Client: Which surface of the target does this nanobody cover?

Consultant: It covers a largely helical, fairly hydrophobic face of a putative signal transducing protein from Alphaproteobacteria, along with the adjoining loops. Every structure and outcome here reflects a computer model's view of the interface, and none is a laboratory measurement.

Client: The target sequence is: MEELLRTNDVVALGYMSGLLDQAGILNMVADNQVSAIEGSIGAFPRRLMVAGDALAAARALLADAGMGEYLPELPD

The starting nanobody is: QVQLQESGGGLVQAGGSLRLSCAASGRTFNIIAMGWYRQAPGKERELVATIFKSGVTYYADSVRGRFTIARDNAKNTVYLQMNSLNPEDTAVYYCNAVEVDPRRFSFYSYWGQGTQVTVSS

Backbone model:
Amino acid sequence: MEELLRTNDVVALGYMSGLLDQAGILNMVADNQVSAIEGSIGAFPRRLMVAGDALAAARALLADAGMGEYLPELPD
Amino acid sequence: QVQLQESGGGLVQAGGSLRLSCAASGRTFNIIAMGWYRQAPGKERELVATIFKSGVTYYADSVRGRFTIARDNAKNTVYLQMNSLNPEDTAVYYCNAVEVDPRRFSFYSYWGQGTQVTVSS
């Protein structure tokens, strides 16, 4: 599983995860653990994870669904 | 509302080929993905192939290299070309379409009635 994106927007996260499910792309939401972090309970972004071989397809689907602003810039 | 009409199923010998079609009608502007799922008796429905509005395709590992999904945008129709069929491909094949409303962060799946594909050994 590789990270597709991170966001604090739980509504958009649910939408994007559900779209991946509907397209048959295996995905999961992974939380960053916050137990050792002072002052900002629940402030850490959640990670939307997909299989590495599905990363390009997932990006294309979410861009088509109007979620391009949540997608990280690709290196290189 | 979107209606899906499937066709092209049937009986074929192992090693043969078959082409499924699915025509979408109605309010199709916001359909961003179309594809095929299948369900064999006693098994869960599984993805076969999907094609996105952008043209990007995604396949289940079990069919990669044997099946090809394509879309005819002028007819709002997707095709599944199935080559090198084996008895394990026997299932009811369902067309699927995913509609989105990005302003409401919502989506909806439409399903066809299913078409039987039977591969004899």
């Amino acid at each position: 599983m590789e990270e597709l994106l991170r966001t604090n927007d739980v509504v958009a996260l649910g939408y994007m995860s559900g779209l991946l499910d509907q397209a048959g792309i295996l995905n999961m939401v992974a939380d960053n653990q916050v137990s050792a972090i002072e002052g900002s309970i629940g402030a850490f972004p959640r990670r939307l994870m997909v299989a590495g071989d599905a990363l390009a397809a997932a990006r294309a689907l979410l861009a088509d669904a109007g979620m391009g602003e949540y997608l990280p810039e690709l290196p290189d | 509302q979107v209606q899906l009409q499937e066709s092209g199923g049937g009986l074929v010998q192992a090693g043969g080929s078959l082409r499924l079609s699915c025509a979408a009608s109605g309010r199709t502007f916001n359909i961003i993905a179309m594809g095929w799922y299948r369900q064999a008796p006693g098994k869960e429905r599984e993805l076969v192939a999907t094609i996105f509005k952008s043209g990007v395709t995604y396949y289940a590992d079990s069919v990669r290299g044997r099946f090809t999904i394509a879309r005819d945008n002028a007819k709002n129709t997707v095709y599944l070309q199935m080559n090198s069929l084996n008895p394990e491909d026997t299932a009811v094949y369902y067309c699927n379409a995913v509609e989105v409303d990005p302003r409401r962060f919502s989506f909806y799946s439409y399903w066809g009635q299913g078409t039987q594909v039977t591969v004899s050994s």

Numbering runs sequentially along each chain, without an antibody scheme. How would you describe the impact of the binder mutation F52->I?

Consultant: Strongly positive, most likely. In CDR2, F52 lies against the target's A23, A57 and L61. Isoleucine gives up A23, keeps the other two and adds A60. The binder's I32, V56 and Y58 also reach the target's L19, A56 and D53, respectively. A compact, branched side chain may let the loop settle better on this alanine-rich helix. This variant becomes the working design.

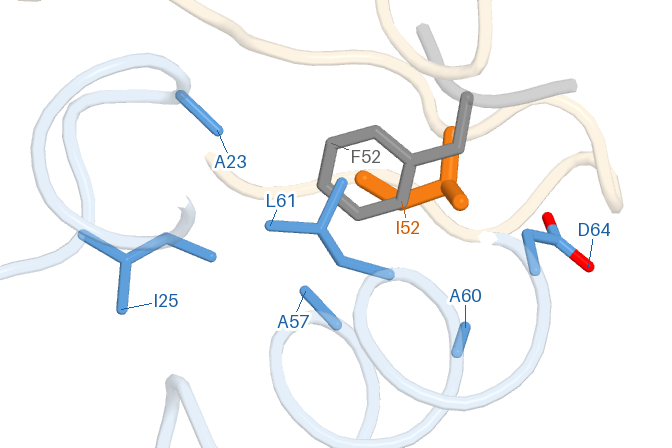
F52->I near the target's A57, A60 and L61, with the old side chain gray, the new one orange and target residues blue. Each close-up shows one of several predicted models, with close polar atoms joined by dashes; some don't hold up in repeat predictions, and the text doesn't count them.

Client: Should A33->I with Y58->Q be avoided?

Consultant: No, the pair is predicted to boost binding, and both are carried forward. In CDR1, A33 only grazes the target's L61, whereas isoleucine reaches Q22, A23 and L61, plausibly filling spare room. In CDR2, Q58 keeps the tyrosine's contact with the target's I25 but drops D53 and A54. The binder's T50 gains the target's A23, while its I32 leaves L61 and its framework Y37 loses hydrogen bonds to the backbone of Q22 and G24. This variant alone cannot divide the credit.

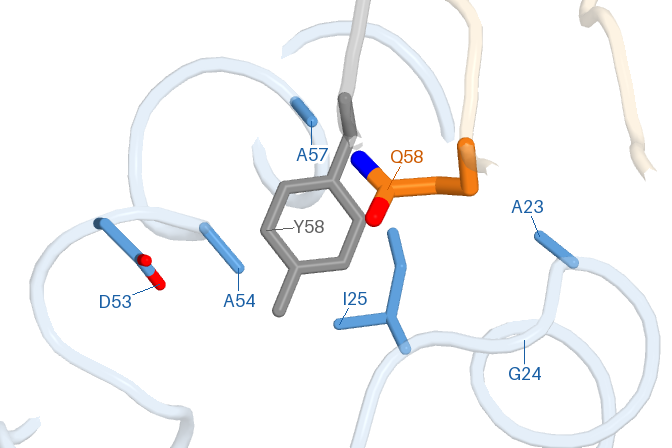
Y58->Q beside the target's I25, D53 and A54.

Client: Evaluate how S106->N affects the binder compared with the working design.

Consultant: It probably matches the working design, which stays as it is. Serine and asparagine at this CDR3 position both merely brush the target's Y15, so neither seems to contribute much.

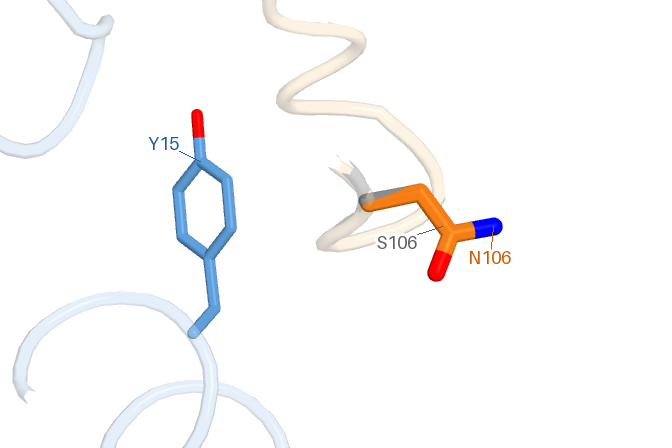
S106->N near the target's Y15.

Client: Does the I52->T variant bind more tightly than the working design?

Consultant: No, it is predicted to bind about as tightly, so I52 stays. Threonine keeps the target's L61 but loses A60, while the binder's S54 gains a hydrogen bond to the target's D64. These changes may offset each other, and threonine shares the branched shape that seems to suit this spot.

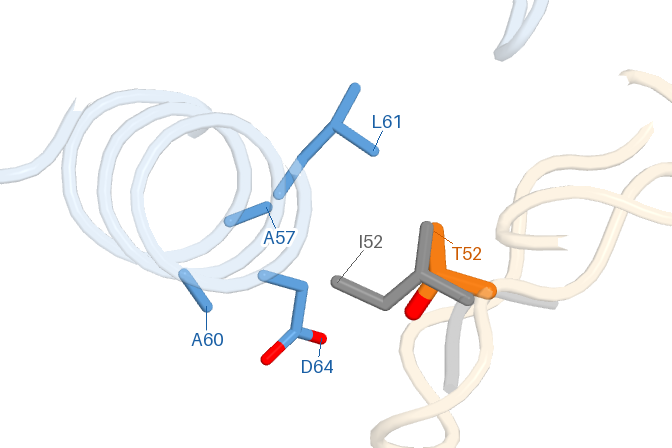
I52->T among the target's A57, A60, L61 and D64.

Client: Would D101->K with S106->W hurt how the binder sticks?

Consultant: No, likely no real effect, and neither is kept. Both CDR3 positions only skim the target's Y15, before and after. The binder's S54 and S109 gain hydrogen bonds to the target's D64 and Q22, without a clear benefit. Tolerating a charge reversal and a large ring suggests that both positions lie at the rim of the interface.

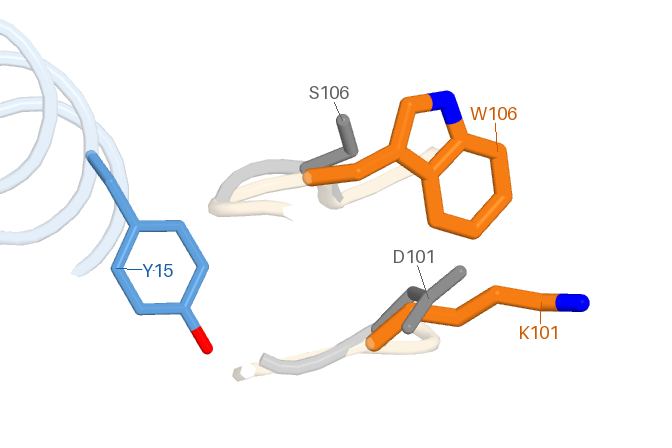
D101->K and S106->W near the target's Y15.

Client: How would you describe the combined impact of I32->A, K53->R, S54->T and S106->N?

Consultant: Positive, most likely, and all four enter the working design. In CDR2, K53 hardly reaches the target's D64, but arginine lies against it, forms a salt bridge and hydrogen bonds to its backbone. T54 trades the serine's backbone hydrogen bond to D64 for close packing, while A32 in CDR1 largely withdraws from that residue. N106 remains peripheral, and the binder's P102 gains the target's Y15, A65 and G66. Arginine's broad, positively charged tip is an attractive explanation, but its effect is not isolated.

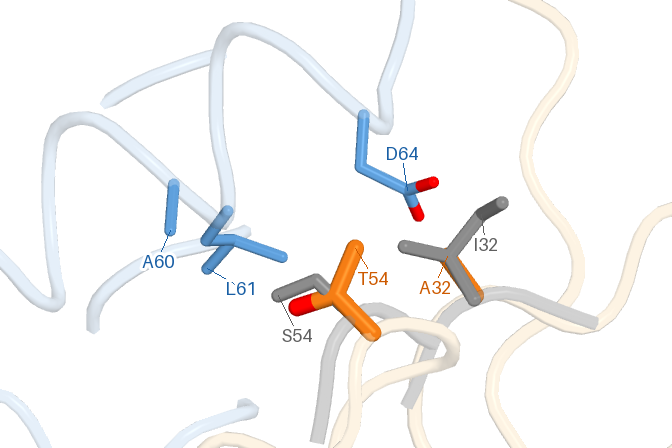
S54->T and I32->A near the target's A60, L61 and D64.

Client: Should the combination of I33->T, I52->M, F105->P and F107->D be avoided?

Consultant: Yes, predicted binding drops sharply, so it is discarded. In the working design, CDR3's F105 covers the target's V11, A12, Y15 and M67, and F107 covers Y15, G18, L19 and Q22. The variant adopts a different pose. Its P105 makes only glancing contact with the target's R6 and P45, and D107 hydrogen bonds to T7 and N8. Its T33 leaves the target's Q22, A23 and L61 to bond with D9 and Y70, while M52 moves from A60 and L61 to A12, Y15 and M67. Losing both rings may remove the hydrophobic anchor, though all four mutations are suspects.

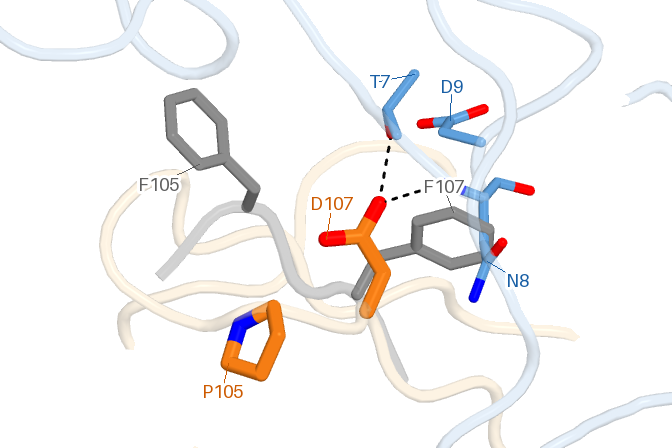
F107->D and F105->P near the target's T7, N8 and D9, with the old binder laid onto the variant's pose.

Client: Evaluate I52->P, Q58->E, D101->T and N106->Y together against the working design.

Consultant: This variant probably underperforms it by a wide margin and is set aside. No reliable binding arrangement emerges, so there are no new contacts to read. Proline could distort CDR2 where I52 meets the target's A60 and L61, and E58 would bring a charge beside the target's hydrophobic I25. The two CDR3 positions seem less likely causes, given their earlier tolerance.

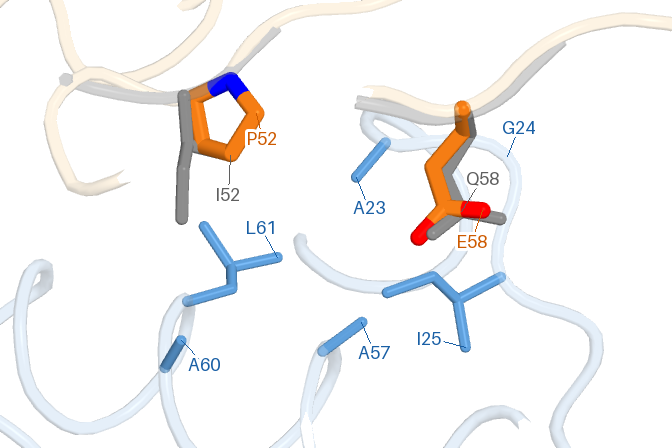
Q58->E and I52->P overlaid on the working design's pose, near the target's I25, A60 and L61.

Client: Does the variant with R53->Y and V98->T bind more tightly?

Consultant: No, less tightly according to the prediction, so neither is kept. Tyrosine loses the salt bridge and backbone hydrogen bond to the target's D64, and the binder's T54 also loses contact there. In CDR3, T98 keeps the valine's contact with the target's Q22 and adds a hydrogen bond. I infer that the loosened hold on D64 outweighs that gain, although the two are not separated.

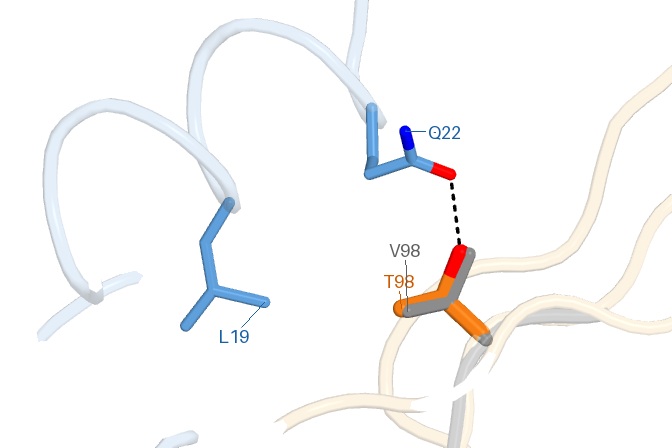
V98->T beside the target's L19 and Q22.

Client: Would D101->E, P102->R, F105->Y and F107->K together hurt binding?

Consultant: Yes, they are predicted to hurt badly, and the working design stands. The variant cannot be placed on the target with confidence. The binder's P102, F105 and F107 normally surround the target's Y15 with nonpolar surface. Two long, charged side chains and an added hydroxyl may be costly to bury there, but no single mutation can be blamed.

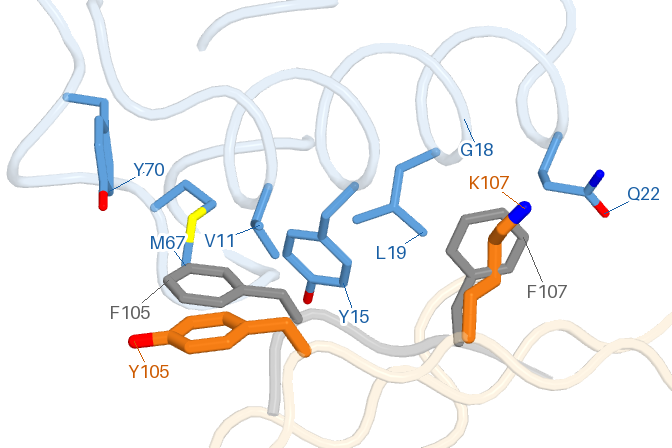
F105->Y and F107->K overlaid on the working design's pose, near the target's V11, Y15, L19 and M67.

Client: How would you describe the impact of A32->Y, R53->H, Q58->W and V100->W together?

Consultant: Strongly negative, most likely, so none is retained. With no trustworthy model of the complex, I can only reason from the old contacts. Histidine is unlikely to reproduce the arginine's salt bridge to the target's D64. Large rings also replace A32 near that aspartate, Q58 by the target's I25, and CDR3's V100 against the target's L19, which could crowd the interface.

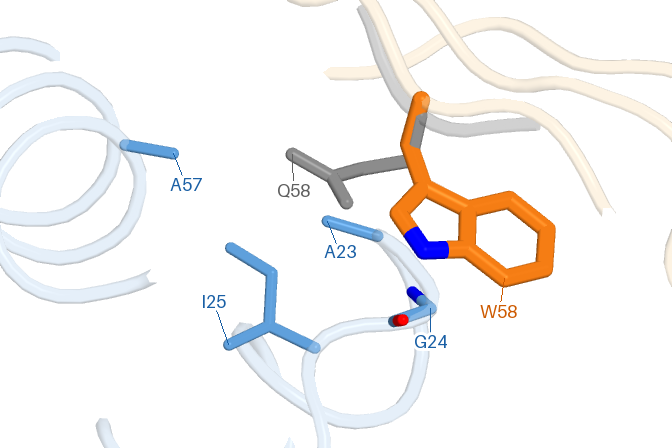
Q58->W overlaid on the working design's pose, near the target's A23, G24, I25 and A57.

Client: Should Q58->Y be avoided?

Consultant: Yes, predicted binding drops, so Q58 stays. The restored starting tyrosine touches the target's G24 in place of I25. This single mutation shows that glutamine is favored over tyrosine in the present setting, perhaps because a flexible side chain fits beside that loop more easily than a rigid ring.

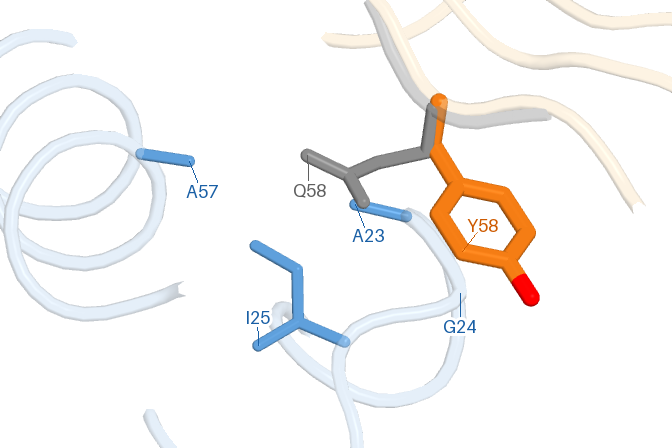
Q58->Y beside the target's G24 and I25.

Client: Evaluate F107->Y compared with the working design.

Consultant: It probably performs about the same, and F107 remains. Both rings rest against the target's Y15, G18, L19 and Q22. Glycine has no side chain, so G18 leaves a flat stretch of helix that suits a ring, and the extra hydroxyl appears to make little difference.

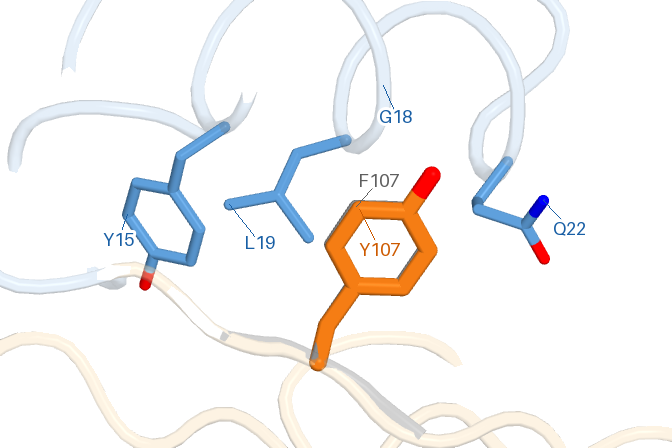
F107->Y against the target's Y15, G18, L19 and Q22.

Client: Does the variant with I33->F and V98->R bind more tightly?

Consultant: No, it is expected to bind far less tightly and is dropped. Its position on the target is uncertain. The binder's I33 fits among the target's Q22, A23 and L61, and its V98 also meets Q22. Enlarging both may overfill that space, with arginine adding a charge that is hard to bury.

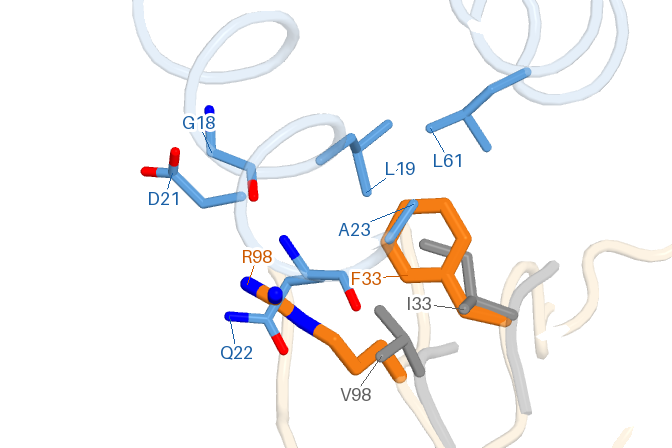
I33->F and V98->R overlaid on the working design's pose, near the target's Q22, A23 and L61.

Client: Would R53->D, V98->H, P102->I and F107->W together hurt how the binder sticks?

Consultant: Yes, the predicted harm is large, and the working design is unchanged. No dependable pose is found. Aspartate would face the target's D64 with a like charge, turning attraction into repulsion. The other three add bulk near the target's Q22, Y15 and L19, so the individual effects remain unknown.

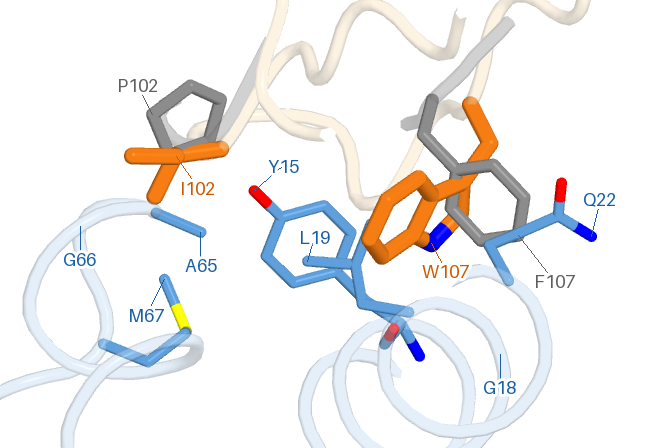
F107->W and P102->I overlaid on the working design's pose, near the target's Y15, L19, A65 and G66.

Client: How would you describe the impact of P102->L?

Consultant: Negative, most likely, so proline stays. It nestles against the target's Y15, A65 and G66, whereas leucine keeps only G66. Both are nonpolar, which suggests that proline's compact shape, or the bend it holds in CDR3, is what matters.

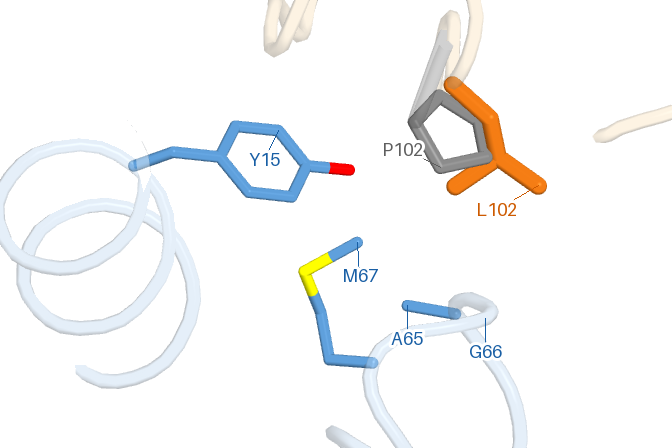
P102->L near the target's Y15, A65 and G66.

Client: Which design comes out best overall?

Consultant: The one carrying I32->A, A33->I, F52->I, K53->R, S54->T, Y58->Q and S106->N. It is predicted to bind far better than the start, with a confidently modelled interface.

Its sequence is: QVQLQESGGGLVQAGGSLRLSCAASGRTFNIAIMGWYRQAPGKERELVATIIRTGVTQYADSVRGRFTIARDNAKNTVYLQMNSLNPEDTAVYYCNAVEVDPRRFNFYSYWGQGTQVTVSS

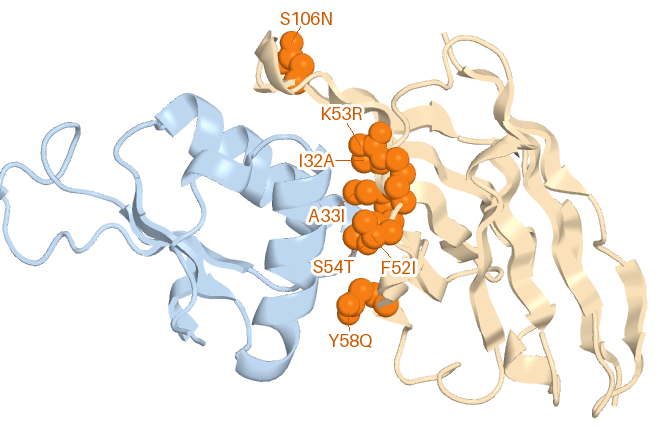
The final complex, with the target pale blue, the binder pale orange and side chains that differ from the start as orange spheres.

Client: What does this target want from a binder?

Consultant: The predictions favor a close-fitting, mostly nonpolar surface with a charged contact at its edge. Around the target's Y15 and L19, they favor the binder's P102, F105 and V100, with phenylalanine or tyrosine at 107. Toward the target's Q22, A23 and L61, they favor compact, branched side chains: I33, V98, and isoleucine or threonine at 52. The binder's R53 and T54 hold the target's D64, its T50 hydrogen bonds to the backbone of A23, and its Q58 meets I25. Binder positions 101 and 106 appear tolerant.

The predictions argue directly against phenylalanine at 52, tyrosine at 58 and leucine at 102. Less certainly, since those mutations come in groups, they disfavor losing R53, putting charges in the hydrophobic CDR3 patch, and adding bulk at 33, 98 or 100.